The target was a RidA family protein from Actinomycetes.

Target sequence: MAGTTSTVDGVVTHVGDAYGQTLTAFGIALDALERCGSGPSDVVQARMYVTDMALQEEVGRAHRGLFGEVRPVATMVAVAGLAHPDHLVEVELTAYRDPA

Starting antibody Fv, numbered sequentially along each chain: VH: DVQLQESGPSLVKPSQTLSLTCSVTGDSISIGAWSWIRKFPGNRLEYMGFVYYDGDTYYNPSLKSRISITRDTSKNQYYLDLNSVTTEDTATYYCANQPGSYWGQGTLVTVSA VL: DIVLTQSPATLSVTPGNSVSLSCRASQSVGLLLHWYQQKSHESPRLLIKYAELLQSGIPSRFSGSGSGTDFTLSINSVETEDFGMYFCQQFSSKPYTFGGGTKLEIK

This is the structural model for those sequences.
């Protein structure tokens, strides 16, 4: 049995706040996973798309707060831009719950 | 508009099995995870366990072999059985979805001789 | 089991004033902590997920902060409908556990 993540556009009210945008984006993605019966402990992969690698520390702080115990495979990639100029980060999650 | 409703007896004798039903409308129990939580006199809350969309369960070790959570997807209901109850199992019992956005109104179950 | 210790047990406040409620975990839970409100004769209501994320329909006077072991629920300008019990709940480690609660009451 496996859960499937959906791509979540980091639509955020936290302009200029990479930590707040990251937490909000992951919260939206986790809400979708929870509706499918998965939780943070079922996350096996996290991808973070940032507009500037200088944002690494704040984005990483949110990631560690949510996934520090489960430690999914994590990738952070700098991109030329995101759909909205105020978006600093976009995230994707993949979850899998091992059958009992 | 998701609604959960607990039903079952309000009085159970010691050593018997407490059996409750949660009826869910507005969402399918074949999606997500569905929990039982109880609140003791004195406002202490205990997460008893839950059943996943595929029927797998998790039980709080404090309840160990006494607890069983099952479901009937054709009725969109899930169930709590708690065996060998004592007066210490007197509590208000809630059903809830994960992560806890929707709760039933709760049902008080008294365990008394 | 992770023990969540809430303080104070009871907090008396005059409406219009602001308050902060504390939840301390016996070991780190990261950000995996929820806050619930429960008024008399009602079911718990989810206020905040992941320590900081305010839930839809919850007034903006509620906010959460903290990570690891120390968490705070803040209510700016308390209103009369805010009186009741407040519980924190962790979902970092099974079994999931609740704090003992803080009763917010009118002074």
């Amino acid at each position: 049995m496996a859960g499937t993540t959906s791509t979540v556009d980091g639509v955020v009210t936290h302009v200029g706040d990479a930590y707040g945008q990251t937490l909000t984006a992951f919260g939206i993605a986790l809400d979708a996973l929870e509706r499918c019966g998965s939780g943070p402990s079922d996350v096996v992969q996290a991808r973070m798309y940032v507009t500037d690698m200088a944002l690494q520390e704040e984005v990483g702080r949110a990631h560690r707060g949510l996934f520090g115990e489960v430690r999914p495979v994590a990738t952070m990639v700098a991109v030329a831009g995101l759909a909205h100029p105020d978006h600093l980060v976009e995230v994707e999650l993949t979850a899998y719950r091992d059958p009992a | 508009d998701v609604q959960l409703q607990e039903s079952g007896p309000s009085l159970v004798k010691p050593s018997q099995t407490l059996s409750l039903t949660c009826s869910v409308t507005g969402d399918s129990i074949s999606i997500g995870a569905w929990s039982w939580i109880r609140k003791f006199p004195g406002n202490r809350l205990e997460y008893m366990g839950f059943v996943y969309y595929d029927g797998d369960t998790y039980y709080n070790p404090s309840l160990k072999s006494r607890i069983s959570i099952t479901r009937d997807t054709s009725k969109n209901q899930y169930y709590l059985d708690l065996n060998s109850v004592t007066t210490e199992d007197t509590a208000t019992y809630y059903c809830a979805n994960q992560p806890g956005s929707y709760w039933g109104q709760g049902t008080l179950v008294t365990v008394s001789a | 089991d992770i023990v969540l210790t809430q303080s104070p047990a009871t907090l008396s406040v005059t409406p219009g004033n602001s308050v902060s409620l504390s939840c301390r975990a016996s070991q780190s839970v990261g950000l995996l902590l929820h806050w619930y409100q429960q008024k008399s004769h009602e079911s718990p209501r989810l206020l905040i997920k992941y320590a900081e994320l305010l839930q839809s329909g919850i007034p903006s006077r509620f906010s959460g902060s903290g990570s690891g072991t120390d968490f705070t629920l803040s209510i700016n300008s308390v209103e009369t409908e805010d009186f009741g019990m407040y519980f924190c709940q962790q979902f970092s480690s099974k079994p999931y556990t609740f704090g003992g609660g803080t009763k917010l009451e009118i002074k």

All structures and binding outcomes here are predictions drawn from modeled interfaces, not measurements.

## Round 1

Heavy-chain Gln98Arg replaced a CDR-H3 glutamine that only grazed target Glu34. Predicted binding was improved over the starting design, and this variant became the template for further mutation. The arginine formed a hydrogen bond with the backbone of target Ser38, while heavy-chain Tyr53 lost its packing against target Cys36. The longer side chain probably helped by bringing a hydrogen-bond donor within reach of this target loop.

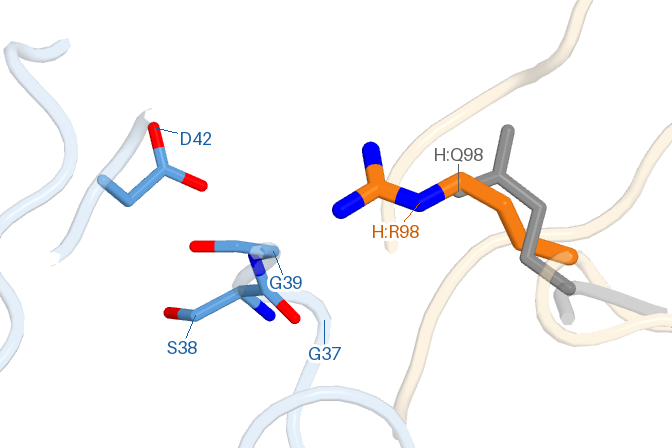
Heavy-chain Gln98Arg, with the old side chain in gray, the new one in orange, and target Gly37, Ser38, Gly39 and Asp42 in blue. Each close-up shows one of several predicted models, with close polar atoms joined by dashes; the text goes by what most predictions agree on, which may be fewer bonds.

## Round 2

Light-chain Leu31Trp altered a CDR-L1 leucine that rested against target Gly65 and Leu66 and shared a backbone-to-backbone hydrogen bond with Gly65. Predicted affinity fell sharply, and the template was kept. The antibody could no longer be placed reliably on the target, possibly because the indole ring was too large for a position so close to the target helix.

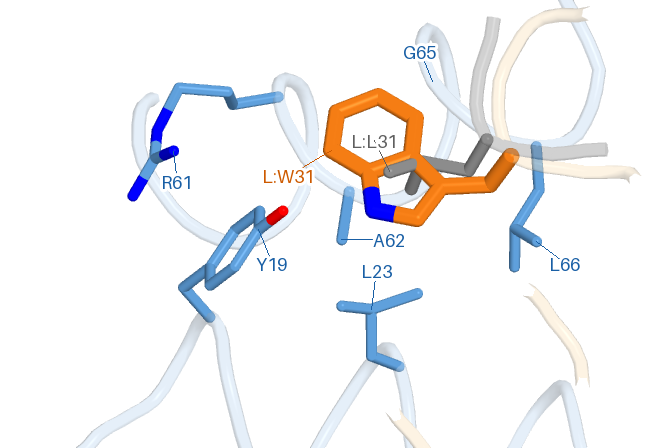
Light-chain Leu31Trp beside target Ala62, Gly65 and Leu66.

## Round 3

Light-chain Leu31Tyr + Tyr50His changed the same leucine together with a CDR-L2 tyrosine that lay against target Leu30 and Leu66. The pair was predicted to be very harmful and was discarded. No dependable binding pose emerged. Crowding at position 31 or a smaller, more polar ring at position 50 could have disrupted the hydrophobic contact around target Leu66, but their effects could not be separated.

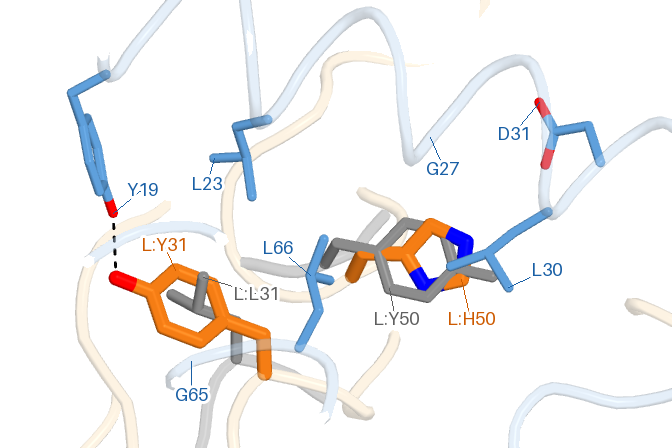
Light-chain Leu31Tyr + Tyr50His near target Leu30, Gly65 and Leu66.

## Round 4

In CDR-L2, light-chain Leu53Met replaced a leucine packed against target Leu23 and Thr24. Predicted binding was reduced, so the leucine stayed. Methionine contacted target Gly27 instead, and a salt bridge between heavy-chain Asp27 and target Arg35 disappeared. The flexible, unbranched side chain seemed to give up the leucine's fit on the helix while gaining little in return.

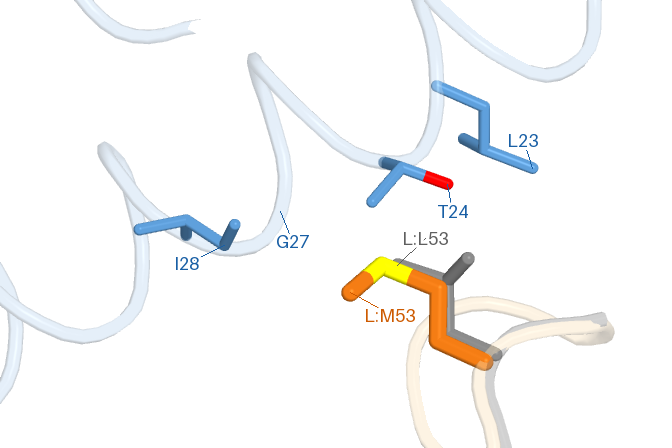
Light-chain Leu53Met with target Leu23, Thr24 and Gly27.

## Round 5

Light-chain Glu52Ile removed a CDR-L2 glutamate that hydrogen-bonded to target Tyr19 and leaned on target Leu23. Predicted affinity fell, and the mutation was dropped. Isoleucine kept the Leu23 contact but not the hydrogen bond, while light-chain Leu31 and Tyr50 gained packing with target Leu23 and Pro40, respectively. A bulky, branched nonpolar group may have been a poor neighbor for the Tyr19 hydroxyl, so the lost bond was not necessarily the cause.

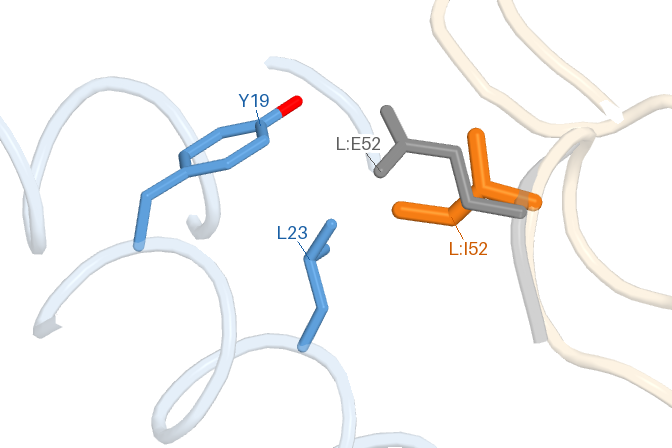
Light-chain Glu52Ile beside target Tyr19 and Leu23.

## Round 6

This round combined heavy-chain Arg98Glu + light-chain Leu32Met. The arginine had bonded to the backbone of target Ser38, and the CDR-L1 leucine had packed against target Pro40 and Leu66. Predicted binding was greatly reduced, and the template stood. The modeled complex was too uncertain to assign contacts. Glutamate reversed the charge and removed a hydrogen-bond donor, a plausible cause, although the methionine may also have contributed.

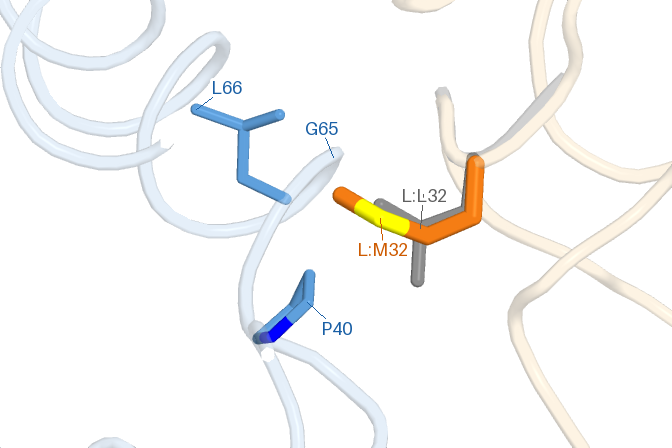
Light-chain Leu32Met near target Pro40, Gly65 and Leu66.

## Round 7

Heavy-chain Ile31Arg replaced a CDR-H1 isoleucine that sat against target Arg35. The mutation was predicted to be helpful and entered the template. The new arginine lay close to Arg35, bringing like charges together. Such an arrangement would ordinarily be repulsive, and the contacts did not explain the gain.

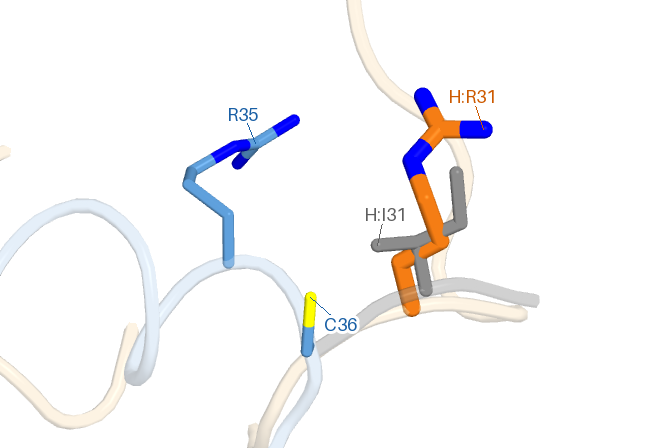
Heavy-chain Ile31Arg with target Arg35 and Cys36.

## Round 8

Heavy-chain Arg31Tyr + Asp56Gln exchanged the arginine near target Arg35 and a CDR-H2 aspartate that formed a salt bridge with target Arg97. Predicted binding was essentially unchanged, and neither mutation was retained. Tyrosine packed against Arg35, while glutamine lay against target Ala100 without the salt bridge. Relief of charge repulsion may have offset the lost attraction, or each change may have mattered little.

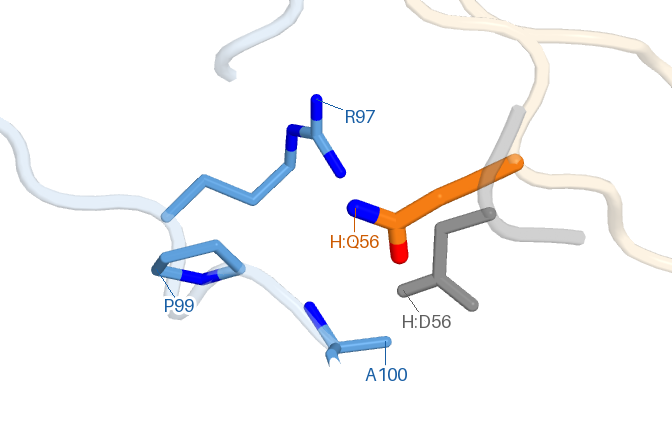
Heavy-chain Asp56Gln near target Arg97, Pro99 and Ala100.

## Round 9

Heavy-chain Pro99Phe + light-chain Glu52Gln changed a CDR-H3 proline touching target Glu34 and the glutamate that hydrogen-bonded to target Tyr19 and packed against Tyr19 and Leu23. Predicted affinity rose, and both mutations were carried forward.

Phenylalanine covered target Glu34, Ser38 and Gly39, while glutamine preserved the glutamate's contacts. Heavy-chain Arg98 switched its salt bridge from target Glu34 to Asp42, and light-chain Tyr50 gained packing with target Pro40. Heavy-chain Tyr53 and light-chain Leu53 lost contact with target Gly37 and Thr24, respectively. Broader coverage of the target loop may have helped, but neither mutation was tested alone.

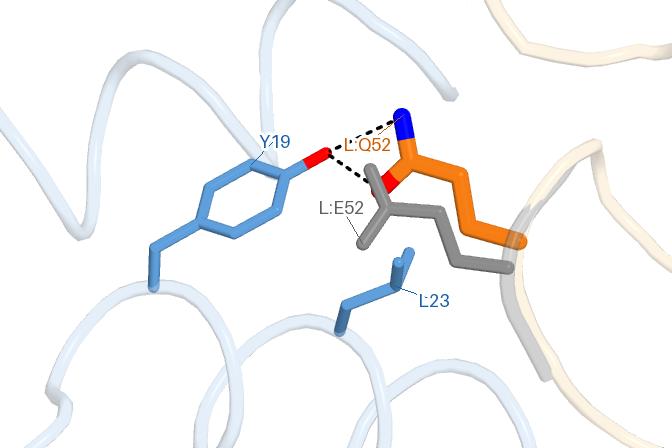
Light-chain Glu52Gln with target Tyr19 and Leu23.

## Round 10

In CDR-L3, light-chain Ser92Lys replaced a serine hydrogen-bonded to target Glu69. It was predicted to be harmless but offered no gain, so the template was kept. Lysine lay against Glu69 without forming a salt bridge, and heavy-chain Gly32 regained a backbone hydrogen bond with target Arg35. The serine's bond was apparently replaceable.

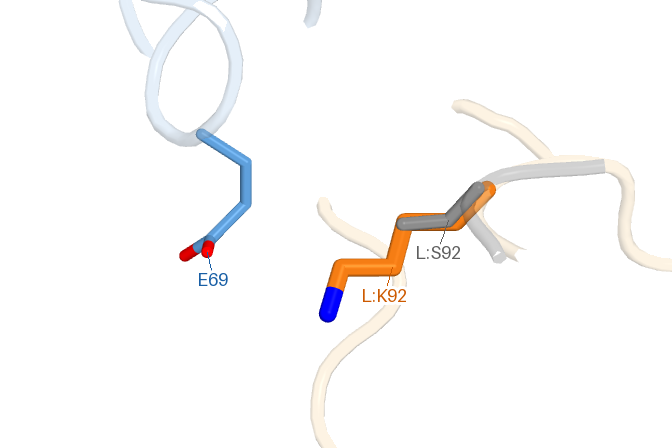
Light-chain Ser92Lys beside target Glu69.

## Round 11

Heavy-chain Phe99Ala + light-chain Gln52Ala trimmed the phenylalanine spanning target Glu34, Ser38 and Gly39 and the glutamine engaging target Tyr19 and Leu23. Predicted affinity held about level, and the template remained in place.

Heavy-chain Ala99 kept only the Glu34 contact, and light-chain Ala52 merely brushed Leu23. The salt bridge from heavy-chain Arg98 to target Asp42 was lost, as was the packing of light-chain Tyr50 on target Pro40. However, heavy-chain Gly32, Tyr53 and Arg98 gained contacts with target Arg35, Gly37 and Glu34, respectively. These may have compensated, and neither the aromatic ring nor the Tyr19 hydrogen bond appeared essential.

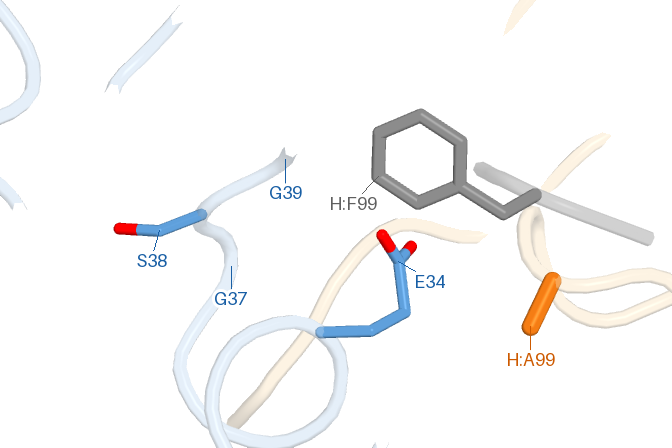
Heavy-chain Phe99Ala near target Glu34, Gly37, Ser38 and Gly39.

## Round 12

Heavy-chain Tyr53Lys + light-chain Leu53Arg replaced a CDR-H2 tyrosine in marginal contact with target Cys36 and Arg97 and the leucine resting on target Leu23. Predicted binding was about the same, and the pair was not adopted.

Lysine only skimmed target Cys36, Asp98 and Pro99, whereas arginine packed against target Gly27 and formed a salt bridge with Asp31. Heavy-chain Ala33 reached target Gly37 and light-chain Lys49 paired with target Glu34, but light-chain Gln52 lost its hold on target Tyr19. The added charge pairing may have made up for leaving Leu23, which methionine could not do.

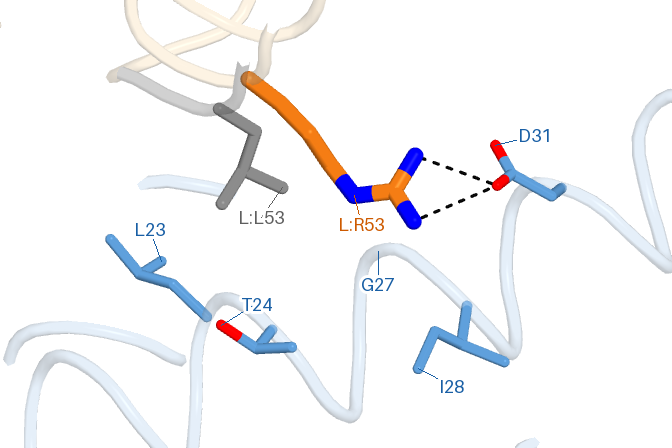
Light-chain Leu53Arg with target Leu23, Gly27 and Asp31.

## Round 13

Heavy-chain Tyr52His altered a CDR-H2 tyrosine lying against target Arg97 and Ala100. The mutation was predicted to be harmless, though not helpful, and was set aside. Histidine kept the Arg97 contact and hydrogen-bonded to the backbone of target Gly37, while heavy-chain Arg98 lost its own bond to that glycine. Along with some shifts in contacts elsewhere, this suggested a roughly even exchange.

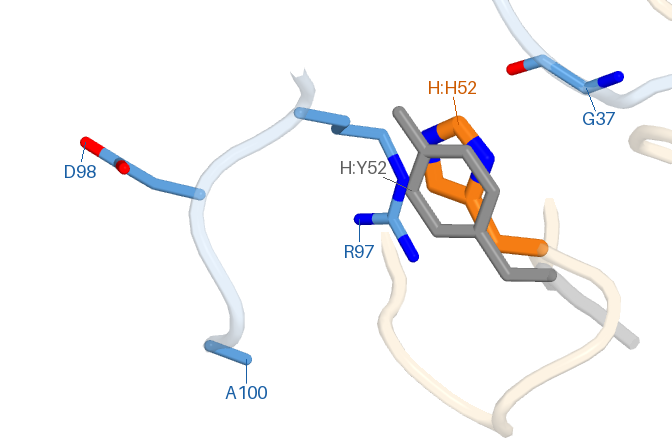
Heavy-chain Tyr52His near target Gly37, Arg97 and Ala100.

## Round 14

Light-chain Ser92Glu put an acidic residue in place of the serine bonded to target Glu69. Predicted affinity scarcely moved, and serine was retained. The glutamate made no persistent contact with the target. It may have avoided the like charge by turning toward solvent, as a position at the edge of an interface often allows.

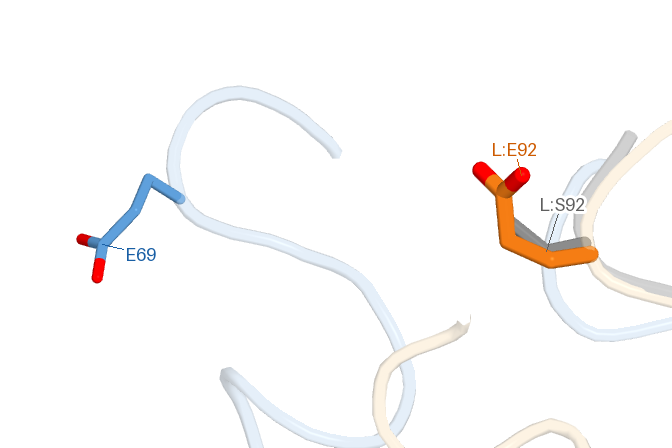
Light-chain Ser92Glu with target Glu69.

## Round 15

Light-chain Leu31Ala + Lys49Arg changed the leucine on target Gly65 and Leu66 and a framework lysine salt-bridged to target Asp31. The combination was predicted to be harmful and was rejected. Alanine still touched Leu66 but lost both the packing and the backbone hydrogen bond with Gly65. Arginine kept the salt bridge and added a bond to the backbone of target Gly27, while light-chain Gln52 lost packing with target Tyr19. Shortening the leucine seemed the likelier cause, although it was not isolated.

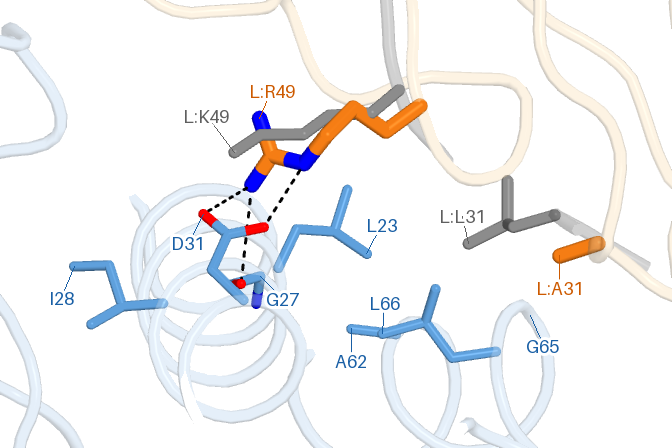
Light-chain Leu31Ala + Lys49Arg near target Gly27, Asp31, Gly65 and Leu66.

## Round 16

Light-chain Ser92Tyr introduced an aromatic ring where serine had hydrogen-bonded to target Glu69. Predicted binding was effectively unchanged, and the template was kept. Tyrosine rested against Glu69 in place of the bond. With basic, acidic and aromatic residues all tolerated, this position appeared to contribute little.

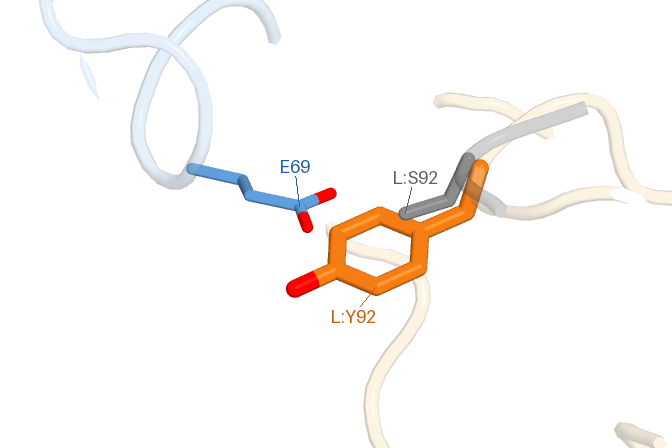
Light-chain Ser92Tyr beside target Glu69.

## Round 17

Heavy-chain Tyr52Phe removed the hydroxyl from the tyrosine contacting target Arg97 and Ala100. Predicted affinity stayed about the same, and tyrosine remained in the template. Phenylalanine packed against Arg97 alone, and heavy-chain Asp56 lost its salt bridge to that residue. Tyrosine, histidine and phenylalanine all offered the arginine a flat ring, which may have been sufficient here.

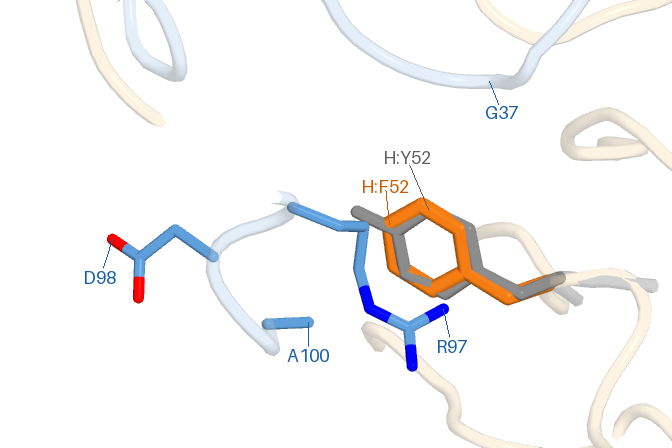
Heavy-chain Tyr52Phe with target Gly37, Arg97 and Ala100.

## Round 18

Heavy-chain Thr57Ala + light-chain Phe91Asn replaced a CDR-H2 threonine that just reached target Ala100 and a CDR-L3 phenylalanine packed against target Pro40. Predicted binding was improved, and both mutations joined the template. Alanine remained at the fringe of Ala100, and asparagine had no stable target contact. Elsewhere, heavy-chain Phe99 gained packing with target Gly37, and light-chain Lys49 gained a salt bridge with target Glu34. Contacts at the mutated positions did not explain the result, although smaller side chains may have let neighboring residues settle closer.

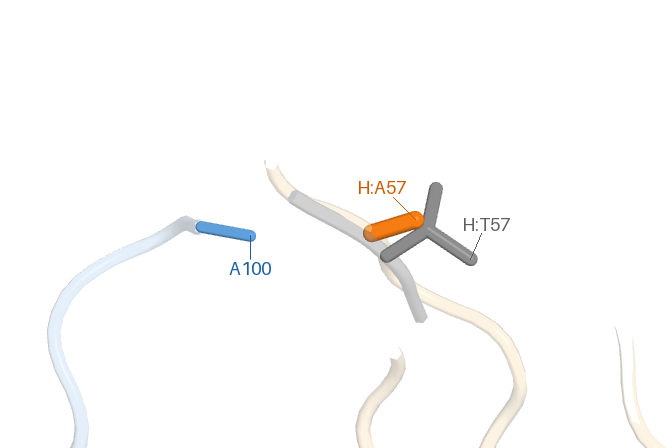
Heavy-chain Thr57Ala beside target Ala100.

## Final design

The round 18 template was the best design overall, with predicted binding greatly improved over the start. It carried heavy-chain Ile31Arg + Thr57Ala + Gln98Arg + Pro99Phe and light-chain Glu52Gln + Phe91Asn, and its interface was modeled with confidence.

Final sequence: VH: DVQLQESGPSLVKPSQTLSLTCSVTGDSISRGAWSWIRKFPGNRLEYMGFVYYDGDAYYNPSLKSRISITRDTSKNQYYLDLNSVTTEDTATYYCANRFGSYWGQGTLVTVSA VL: DIVLTQSPATLSVTPGNSVSLSCRASQSVGLLLHWYQQKSHESPRLLIKYAQLLQSGIPSRFSGSGSGTDFTLSINSVETEDFGMYFCQQNSSKPYTFGGGTKLEIK

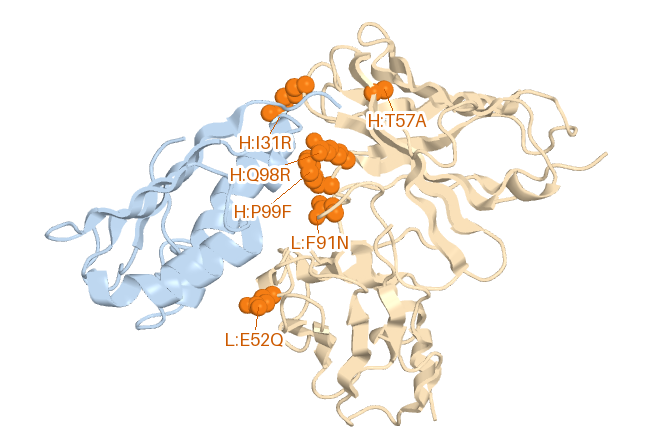
The whole final complex, with the target in pale blue, the antibody in pale orange, and side chains that differ from the start as orange spheres.

## What the predictions favored

On the target's helices, the predictions favored closely fitted hydrophobic side chains: light-chain Leu31, Leu32 and Tyr50 around target Leu66, and light-chain Leu53 on target Leu23. Beside them, light-chain Lys49 supplied a positive charge for target Asp31 and Glu34, and light-chain Gln52 offered a polar partner to target Tyr19.

On the target's loops, they favored a long, positively charged donor at heavy-chain position 98, where arginine ultimately engaged the backbone of target Gly37 and the nearby Asp42. Heavy-chain Phe99 covered the same loop, although alanine was tolerated in a paired change. Target Arg97 was met by heavy-chain Asp54 and Asp56, the latter apparently dispensable, and by a ring at heavy-chain position 52. Arginine was preferred to isoleucine at heavy-chain position 31, and heavy-chain Ala57 and light-chain Asn91 were favored as a pair, in both cases for unclear reasons. Light-chain position 92 showed no preference.

The clearest change to avoid was replacing light-chain Leu31: every variant that did so reduced predicted binding, most severely those with an aromatic residue there. The predictions also disfavored isoleucine at light-chain position 52, methionine at light-chain position 53 and, strongly, heavy-chain Arg98Glu + light-chain Leu32Met.